User: How can a nanobody grip a surface where aromatic rings and prolines lie among acidic side chains, mostly on loops? The target is the bacterial endoribonuclease YoeB.

Target sequence: MYLVKFARQAAKDARRLKSAGLDKKAKVLVAVVSKDPFGYPPAFEPLVGSLQGMYSRRINRQHRFVYEVIEGELEEGGVAYEGIVRVLSMWTHYESF

Starting nanobody: EVQLVESGGGLVQPGGSLRLSCAASRFTLRRFFMYWVRQAPGKGLEWVSEIEPKDGSTKYPDSVKGRFTISRDNAKNTLYLQMNSLRPEDTAVYYCAAGGSPPEELLGGQFAYRGQGTLVTVSS

Folding the sequences together gives this model.
Amino acid sequence: MYLVKFARQAAKDARRLKSAGLDKKAKVLVAVVSKDPFGYPPAFEPLVGSLQGMYSRRINRQHRFVYEVIEGELEEGGVAYEGIVRVLSMWTHYESF
Amino acid sequence: EVQLVESGGGLVQPGGSLRLSCAASRFTLRRFFMYWVRQAPGKGLEWVSEIEPKDGSTKYPDSVKGRFTISRDNAKNTLYLQMNSLRPEDTAVYYCAAGGSPPEELLGGQFAYRGQGTLVTVSS
């Protein structure tokens, strides 16, 4: 089981998803990656280029659940984890155009 | 940097055999669906084998079934394709690739991790 943490951008994205009525889909993906970051189903995509080493799962047609996996056993709150899933973003950003 | 490097391509006569290798670095093969795909001149990508991450089950399209065998060596982090009874229509650039689903769910889409390819030419 993996400990799920949210980067600052992903935490902002979570609030936007809630306002858009998409937070239930994001919660399902959190549960999936907590159990197995490479679990199928649902499908995921390894990312390329500057995002190499990261992974994407679909929230809907537009938005992606983007995360990285940090291996290494840890304990938090009396629970043993195999590693960390760090959620990097959950909302499509067009700022680089 | 994640890399997949194919090797073992070359010129072979019809009916011959080749074994392709794909060395992976900074990328653990056994966690992903692994594929061999090929691209013949002027054509799109065609998958020709798949191995599942969990139980290592293999799948092949009818065009190569019984002639091609995918395998992996997890200790060497290397994927293999044994190609037997080669035909001129098997001439293509062969790539190893990785994804998070079976190929039918990728809908012929782009594989995220793919090597540079190795050329296989089957000709008299």

Advisor: It has to cover the nonpolar surfaces while leaving charged groups with water or a partner. The structures here are modelled, so every effect on binding is a prediction, not a measurement. Each step edits the baseline, the best design so far. Numbering is sequential along each chain, with no antibody scheme, and residues are the nanobody's unless marked as the target's.

User: What does G99D/S101Q do in CDR3?

Advisor: Gly99 grazes target Pro46, and Ser101 rests against target Tyr40 and Ala43. Predicted affinity decreases. No reliable pose emerges, so any reason is a guess, but Asp99 may bring charge and bulk where there is little room.

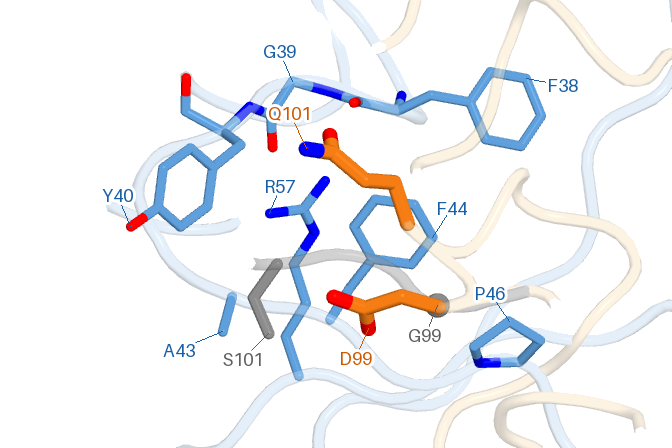
G99D/S101Q near target Tyr40, Ala43 and Pro46, with old side chains gray, new ones orange and target residues blue. Only one of the repeated predictions is pictured each time, with dashes for its possible hydrogen bonds; a bond that most other predictions lack is treated as absent in the text.

User: And R31S/F32R in CDR1?

Advisor: Arg31 forms a salt bridge with target Glu71 and leans on target Phe38, while Phe32 nestles among target Phe38, Phe44, Pro46 and Tyr55. The modelled interaction gets weaker, and the pose is uncertain. Losing either the charge pair or the aromatic packing could be responsible.

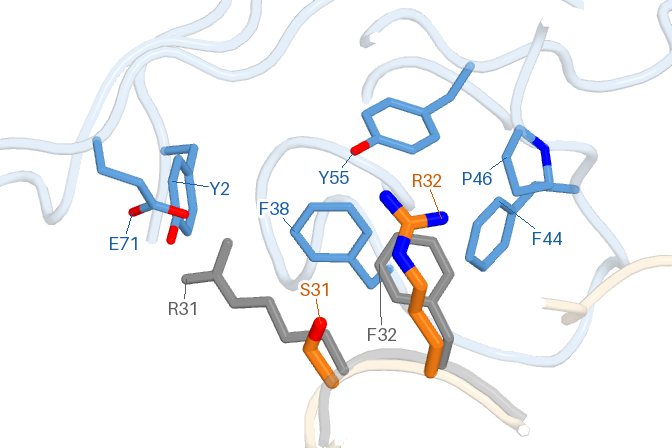
R31S/F32R with target Phe38, Phe44, Pro46, Tyr55 and Glu71.

User: What about L29I, also in CDR1?

Advisor: Leu29 has no lasting contact with YoeB. The calculation disfavors the edit and gives no dependable pose. The contacts don't explain why.

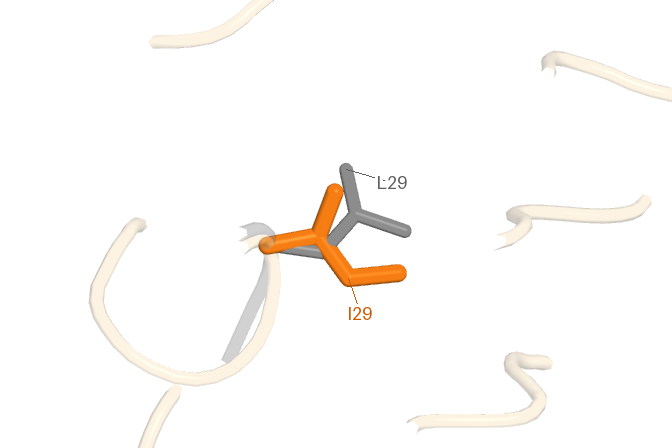
L29I, with no target residue near enough to draw.

User: How does R31S/P102Q fare?

Advisor: Arg31 meets target Phe38 and Glu71, and Pro102 in CDR3 lies against target Tyr40. This variant is less likely to bind, by the model, and cannot be placed with confidence. It gives up both a positive charge and a ring suited to aromatic packing, and either may matter.

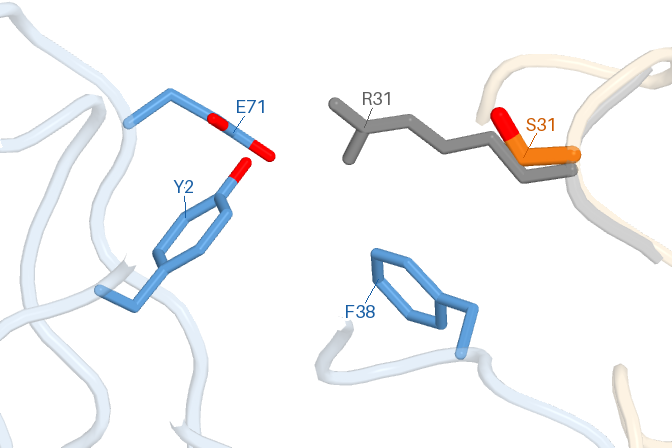
R31S with target Tyr2, Phe38 and Glu71.

User: What happens with Y113K?

Advisor: Tyr113, at the end of CDR3, sits against target Pro46. Predicted affinity is lower, with no settled pose. In this design, the tyrosine ring may help hold that part of the interface.

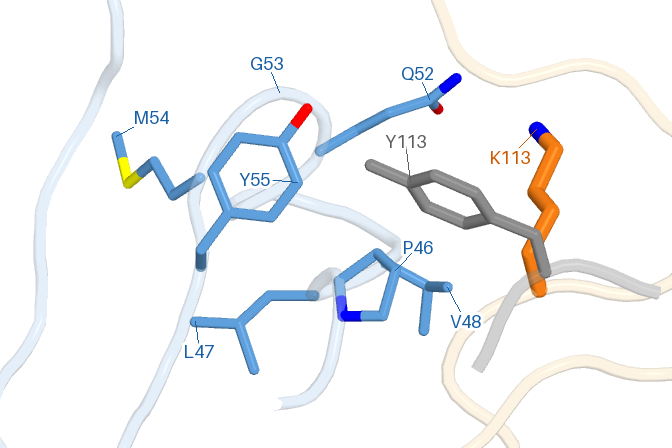
Y113K with target Pro46, Val48 and Gln52.

User: And A112W next door?

Advisor: Ala112 also touches target Pro46. The modelled interaction weakens. The new contacts are uncertain, but tryptophan may be too large for a place occupied by a methyl group.

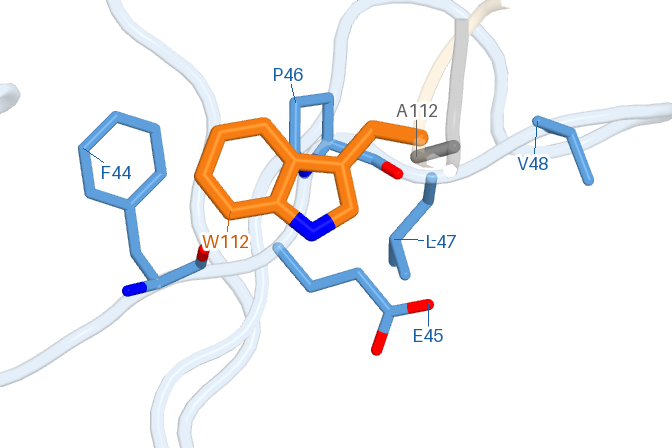
A112W with target Phe44, Pro46 and Val48.

User: What comes of F32H/F33I?

Advisor: Phe32 sits in the cluster around target Phe44, and its CDR1 neighbor Phe33 touches target Tyr40. Predicted affinity decreases, and no clear pose results. Histidine is more polar and isoleucine lacks a flat ring, so either could suit these aromatic partners less well.

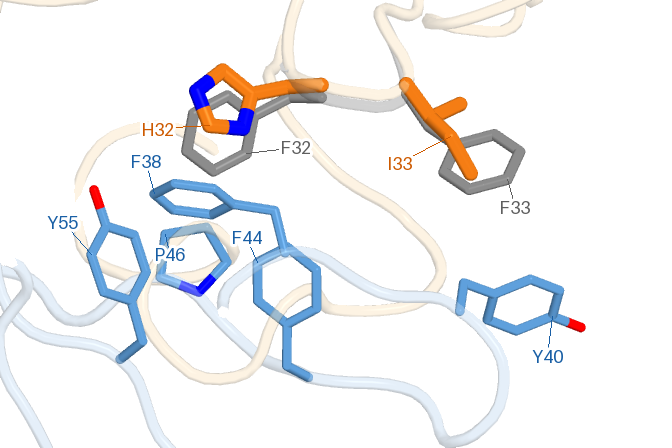
F32H/F33I with target Phe38, Tyr40, Phe44, Pro46 and Tyr55.

User: What about S101M/E104H in CDR3?

Advisor: Ser101 touches target Tyr40 and Ala43, while Glu104 has no regular partner on YoeB. Predicted affinity increases greatly, and this becomes the baseline.

Met101 lies against target Ala43 and Glu45, and His104 makes no stable contact. Methionine's long, flexible side chain may cover more surface than serine can, while removing Glu104 may ease repulsion from the acidic site. The step doesn't separate these effects.

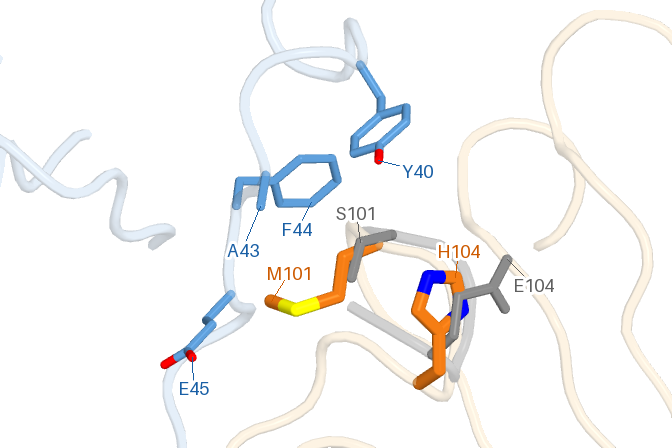
S101M/E104H with target Tyr40, Ala43, Phe44 and Glu45.

User: How does L29I/P103A do on that baseline?

Advisor: Neither Leu29 in CDR1 nor Pro103 in CDR3 touches YoeB consistently. The calculation favors the pair, so both edits carry forward.

Ile29 and Ala103 make no lasting target contact either, so the contacts offer no explanation, though loop shape or flexibility might change. L29I alone is disfavored on the starting design, but the baseline differs here, so P103A cannot simply take the credit.

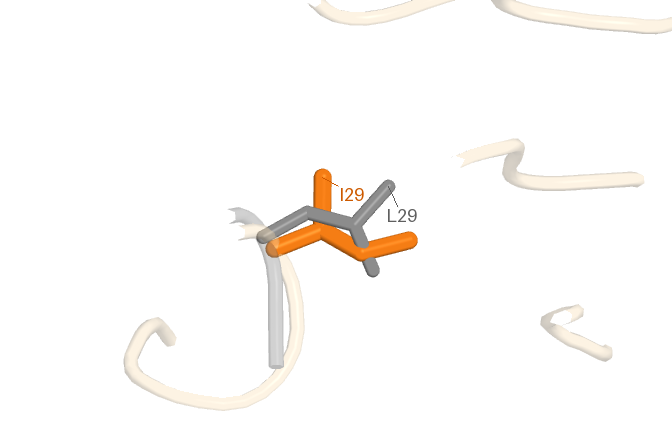
L29I, with no target residue within drawing range.

User: What does P102L do?

Advisor: Pro102 rests on target Tyr40. The modelled interaction gets much weaker, leaving no trustworthy pose. Leucine is also nonpolar, which suggests that proline's compact ring or its restraint on the backbone is what counts.

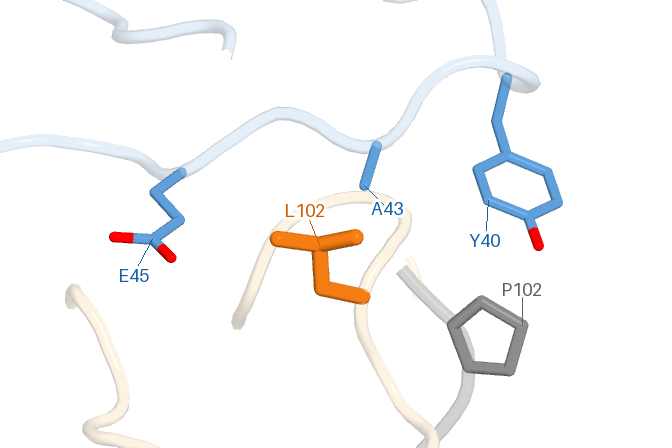
P102L with target Tyr40, Ala43 and Glu45.

User: And F33Y/E105N?

Advisor: Phe33 and CDR3's Glu105 both lie against target Tyr40, and Glu105 also hydrogen-bonds to it. Predicted affinity is lower.

Tyr33 still touches that ring and Met101 now reaches it, while Asn105 keeps the hydrogen bond but loses the packing. The shorter, neutral asparagine may be a poorer partner, or the added hydroxyl on Tyr33 may be costly to accommodate.

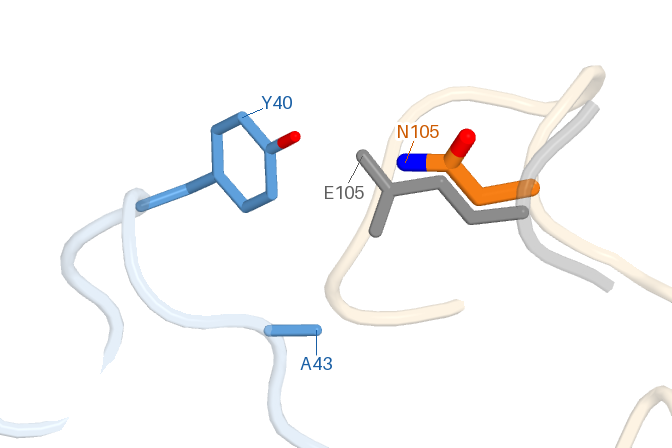
E105N with target Tyr40 and Ala43.

User: What follows from P102G/Y113E?

Advisor: Pro102 contacts target Tyr40, and Tyr113 contacts target Pro46. By the model, the variant is far less likely to bind, and its pose is unresolved. Glycine may loosen CDR3, and glutamate adds negative charge toward an already acidic site.

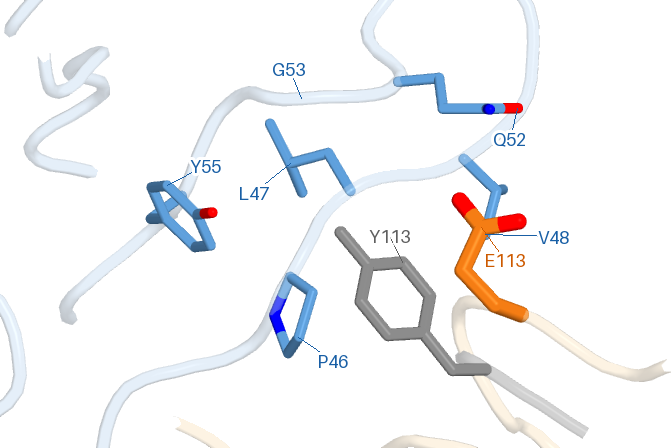
Y113E with target Pro46, Val48 and Gln52.

User: How about R31F/A112W?

Advisor: In this baseline, Arg31 hydrogen-bonds to target Tyr2 besides meeting target Phe38 and Glu71. Ala112 touches target Pro46. Predicted affinity decreases sharply, with no reliable placement. Phenylalanine cannot replace arginine's polar bonds, and tryptophan may crowd the interface.

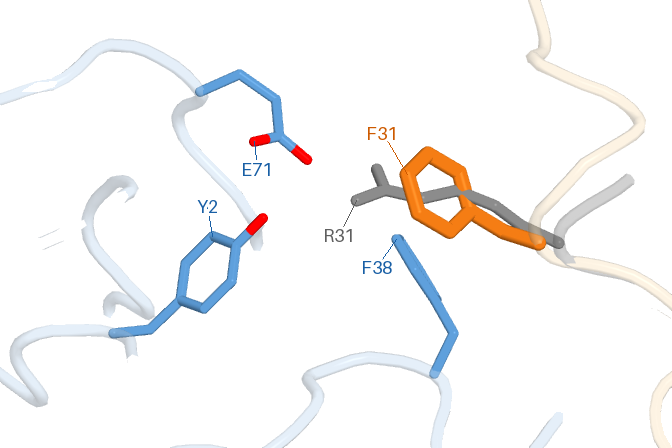
R31F with target Tyr2, Phe38 and Glu71.

User: And A112W alone on this baseline?

Advisor: Only Ala112, against target Pro46, is replaced. The calculation strongly disfavors it, again without a clear pose. Tryptophan is thus enough for a large predicted loss, probably through bulk, which leaves the cost of R31F unknown.

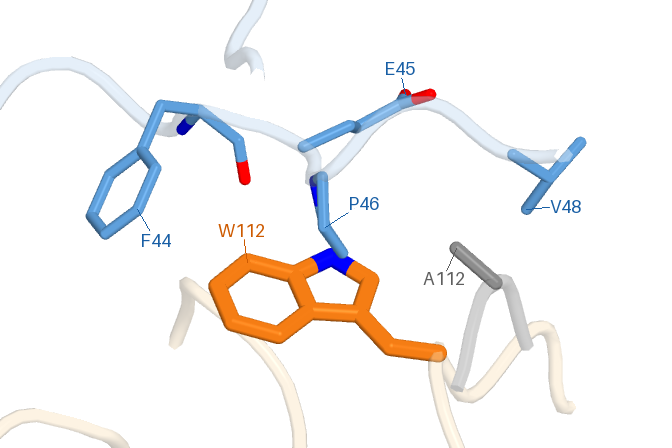
A112W with target Phe44, Glu45, Pro46 and Val48.

User: What does K54G/G99K do?

Advisor: Lys54 in CDR2 brushes target Asp36, and Gly99 just reaches target Phe44 and Pro46. Predicted affinity is much lower, and the new contacts can't be read. Both variants with a side chain at position 99 fare worse, consistent with tight space. Neither isolates that edit, though, and losing a positive charge near target Asp36 could also matter.

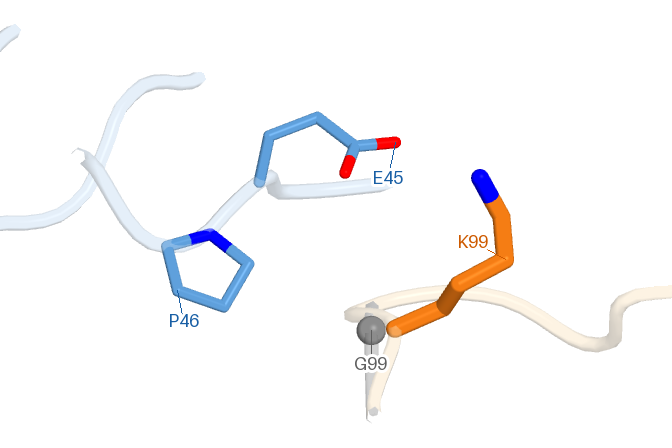
G99K with target Glu45 and Pro46.

User: What about A112I?

Advisor: Ala112 offers target Pro46 just a methyl side chain. The modelled interaction becomes far weaker.

Ile112 touches target Phe44 and Pro46, but Phe32 loses target Pro46 and Tyr55, and framework Val2 no longer rests against target Gln52. The branched side chain seems to gain its own contact by unseating others. Together with the tryptophan results, this suggests position 112 needs to stay small.

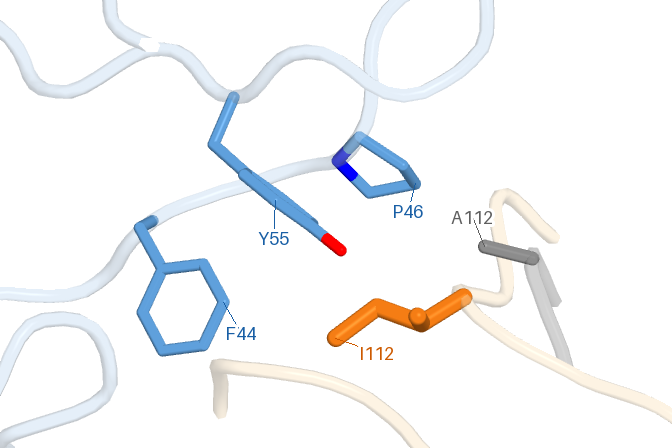
A112I with target Phe44, Pro46 and Tyr55.

User: And R31V/G100M?

Advisor: Arg31 engages target Tyr2, Phe38 and Glu71, while Gly100 in CDR3 makes a backbone-to-backbone hydrogen bond with target Phe44. Binding is much less likely, by the model, and no pose is convincing. Valine cannot form the salt bridge, and a side chain at position 100 may keep the backbones apart.

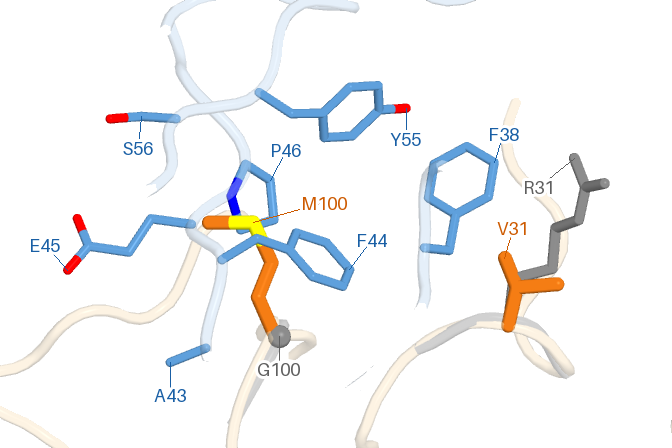
R31V/G100M with target Phe38, Phe44 and Tyr55.

User: What does Y113K do on this baseline?

Advisor: Tyr113 still lies against target Pro46. Predicted affinity increases, and the edit joins the baseline.

Lys113 keeps the contact with target Pro46, and Ala112 shifts from there to target Val48. Met101 gains target Tyr40, and framework Gln3 replaces Val2 in packing against target Gln52. Lysine's carbon chain may supply packing while its charge suits the acidic site. The same edit is disfavored on the starting design, so its benefit appears to depend on the edits adopted since.

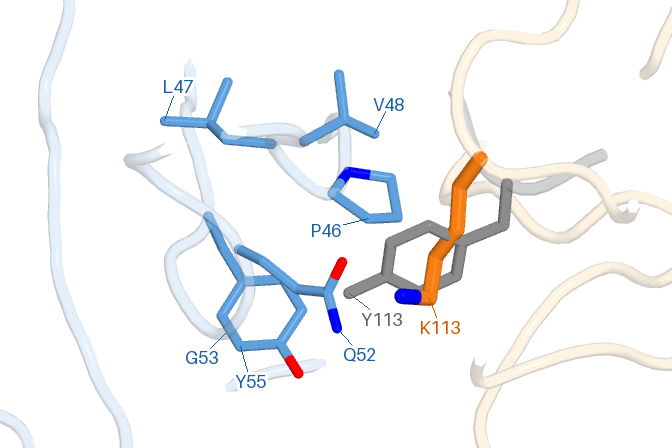
Y113K with target Pro46, Val48, Gln52 and Tyr55.

User: Which design is best overall?

Advisor: It carries L29I/S101M/P103A/E104H/Y113K. Its predicted affinity is far higher than the starting nanobody's, and its interface is modelled with confidence.

Final sequence: EVQLVESGGGLVQPGGSLRLSCAASRFTIRRFFMYWVRQAPGKGLEWVSEIEPKDGSTKYPDSVKGRFTISRDNAKNTLYLQMNSLRPEDTAVYYCAAGGMPAHELLGGQFAKRGQGTLVTVSS

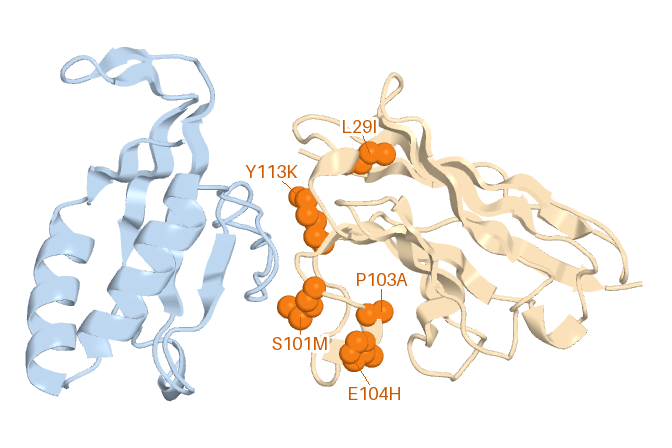
The final complex, with YoeB pale blue, the nanobody pale orange and side chains that differ from the start as orange spheres.

User: What does this target want from a binder?

Advisor: The predictions favor an aromatic center with polar bonds around it. Phe32 sits among target Phe38, Phe44, Pro46 and Tyr55. Beside it, Arg31 forms salt bridges with target Asp36 and Glu71 and a hydrogen bond with target Tyr2. Target Tyr40 is surrounded by Phe33, flexible Met101, rigid Pro102 and hydrogen-bonding Glu105, while Gly100 pairs with the target backbone. Most of these preferences rest on contacts and paired edits.

Single edits give firmer support for proline at 102, small alanine at 112 and, only with the other adopted edits present, lysine at 113. The predictions argue against bulk at 112 and, less directly, against side chains at 99 or 100, added negative charge, or removing the charge at 31 and the phenyl rings at 32 and 33.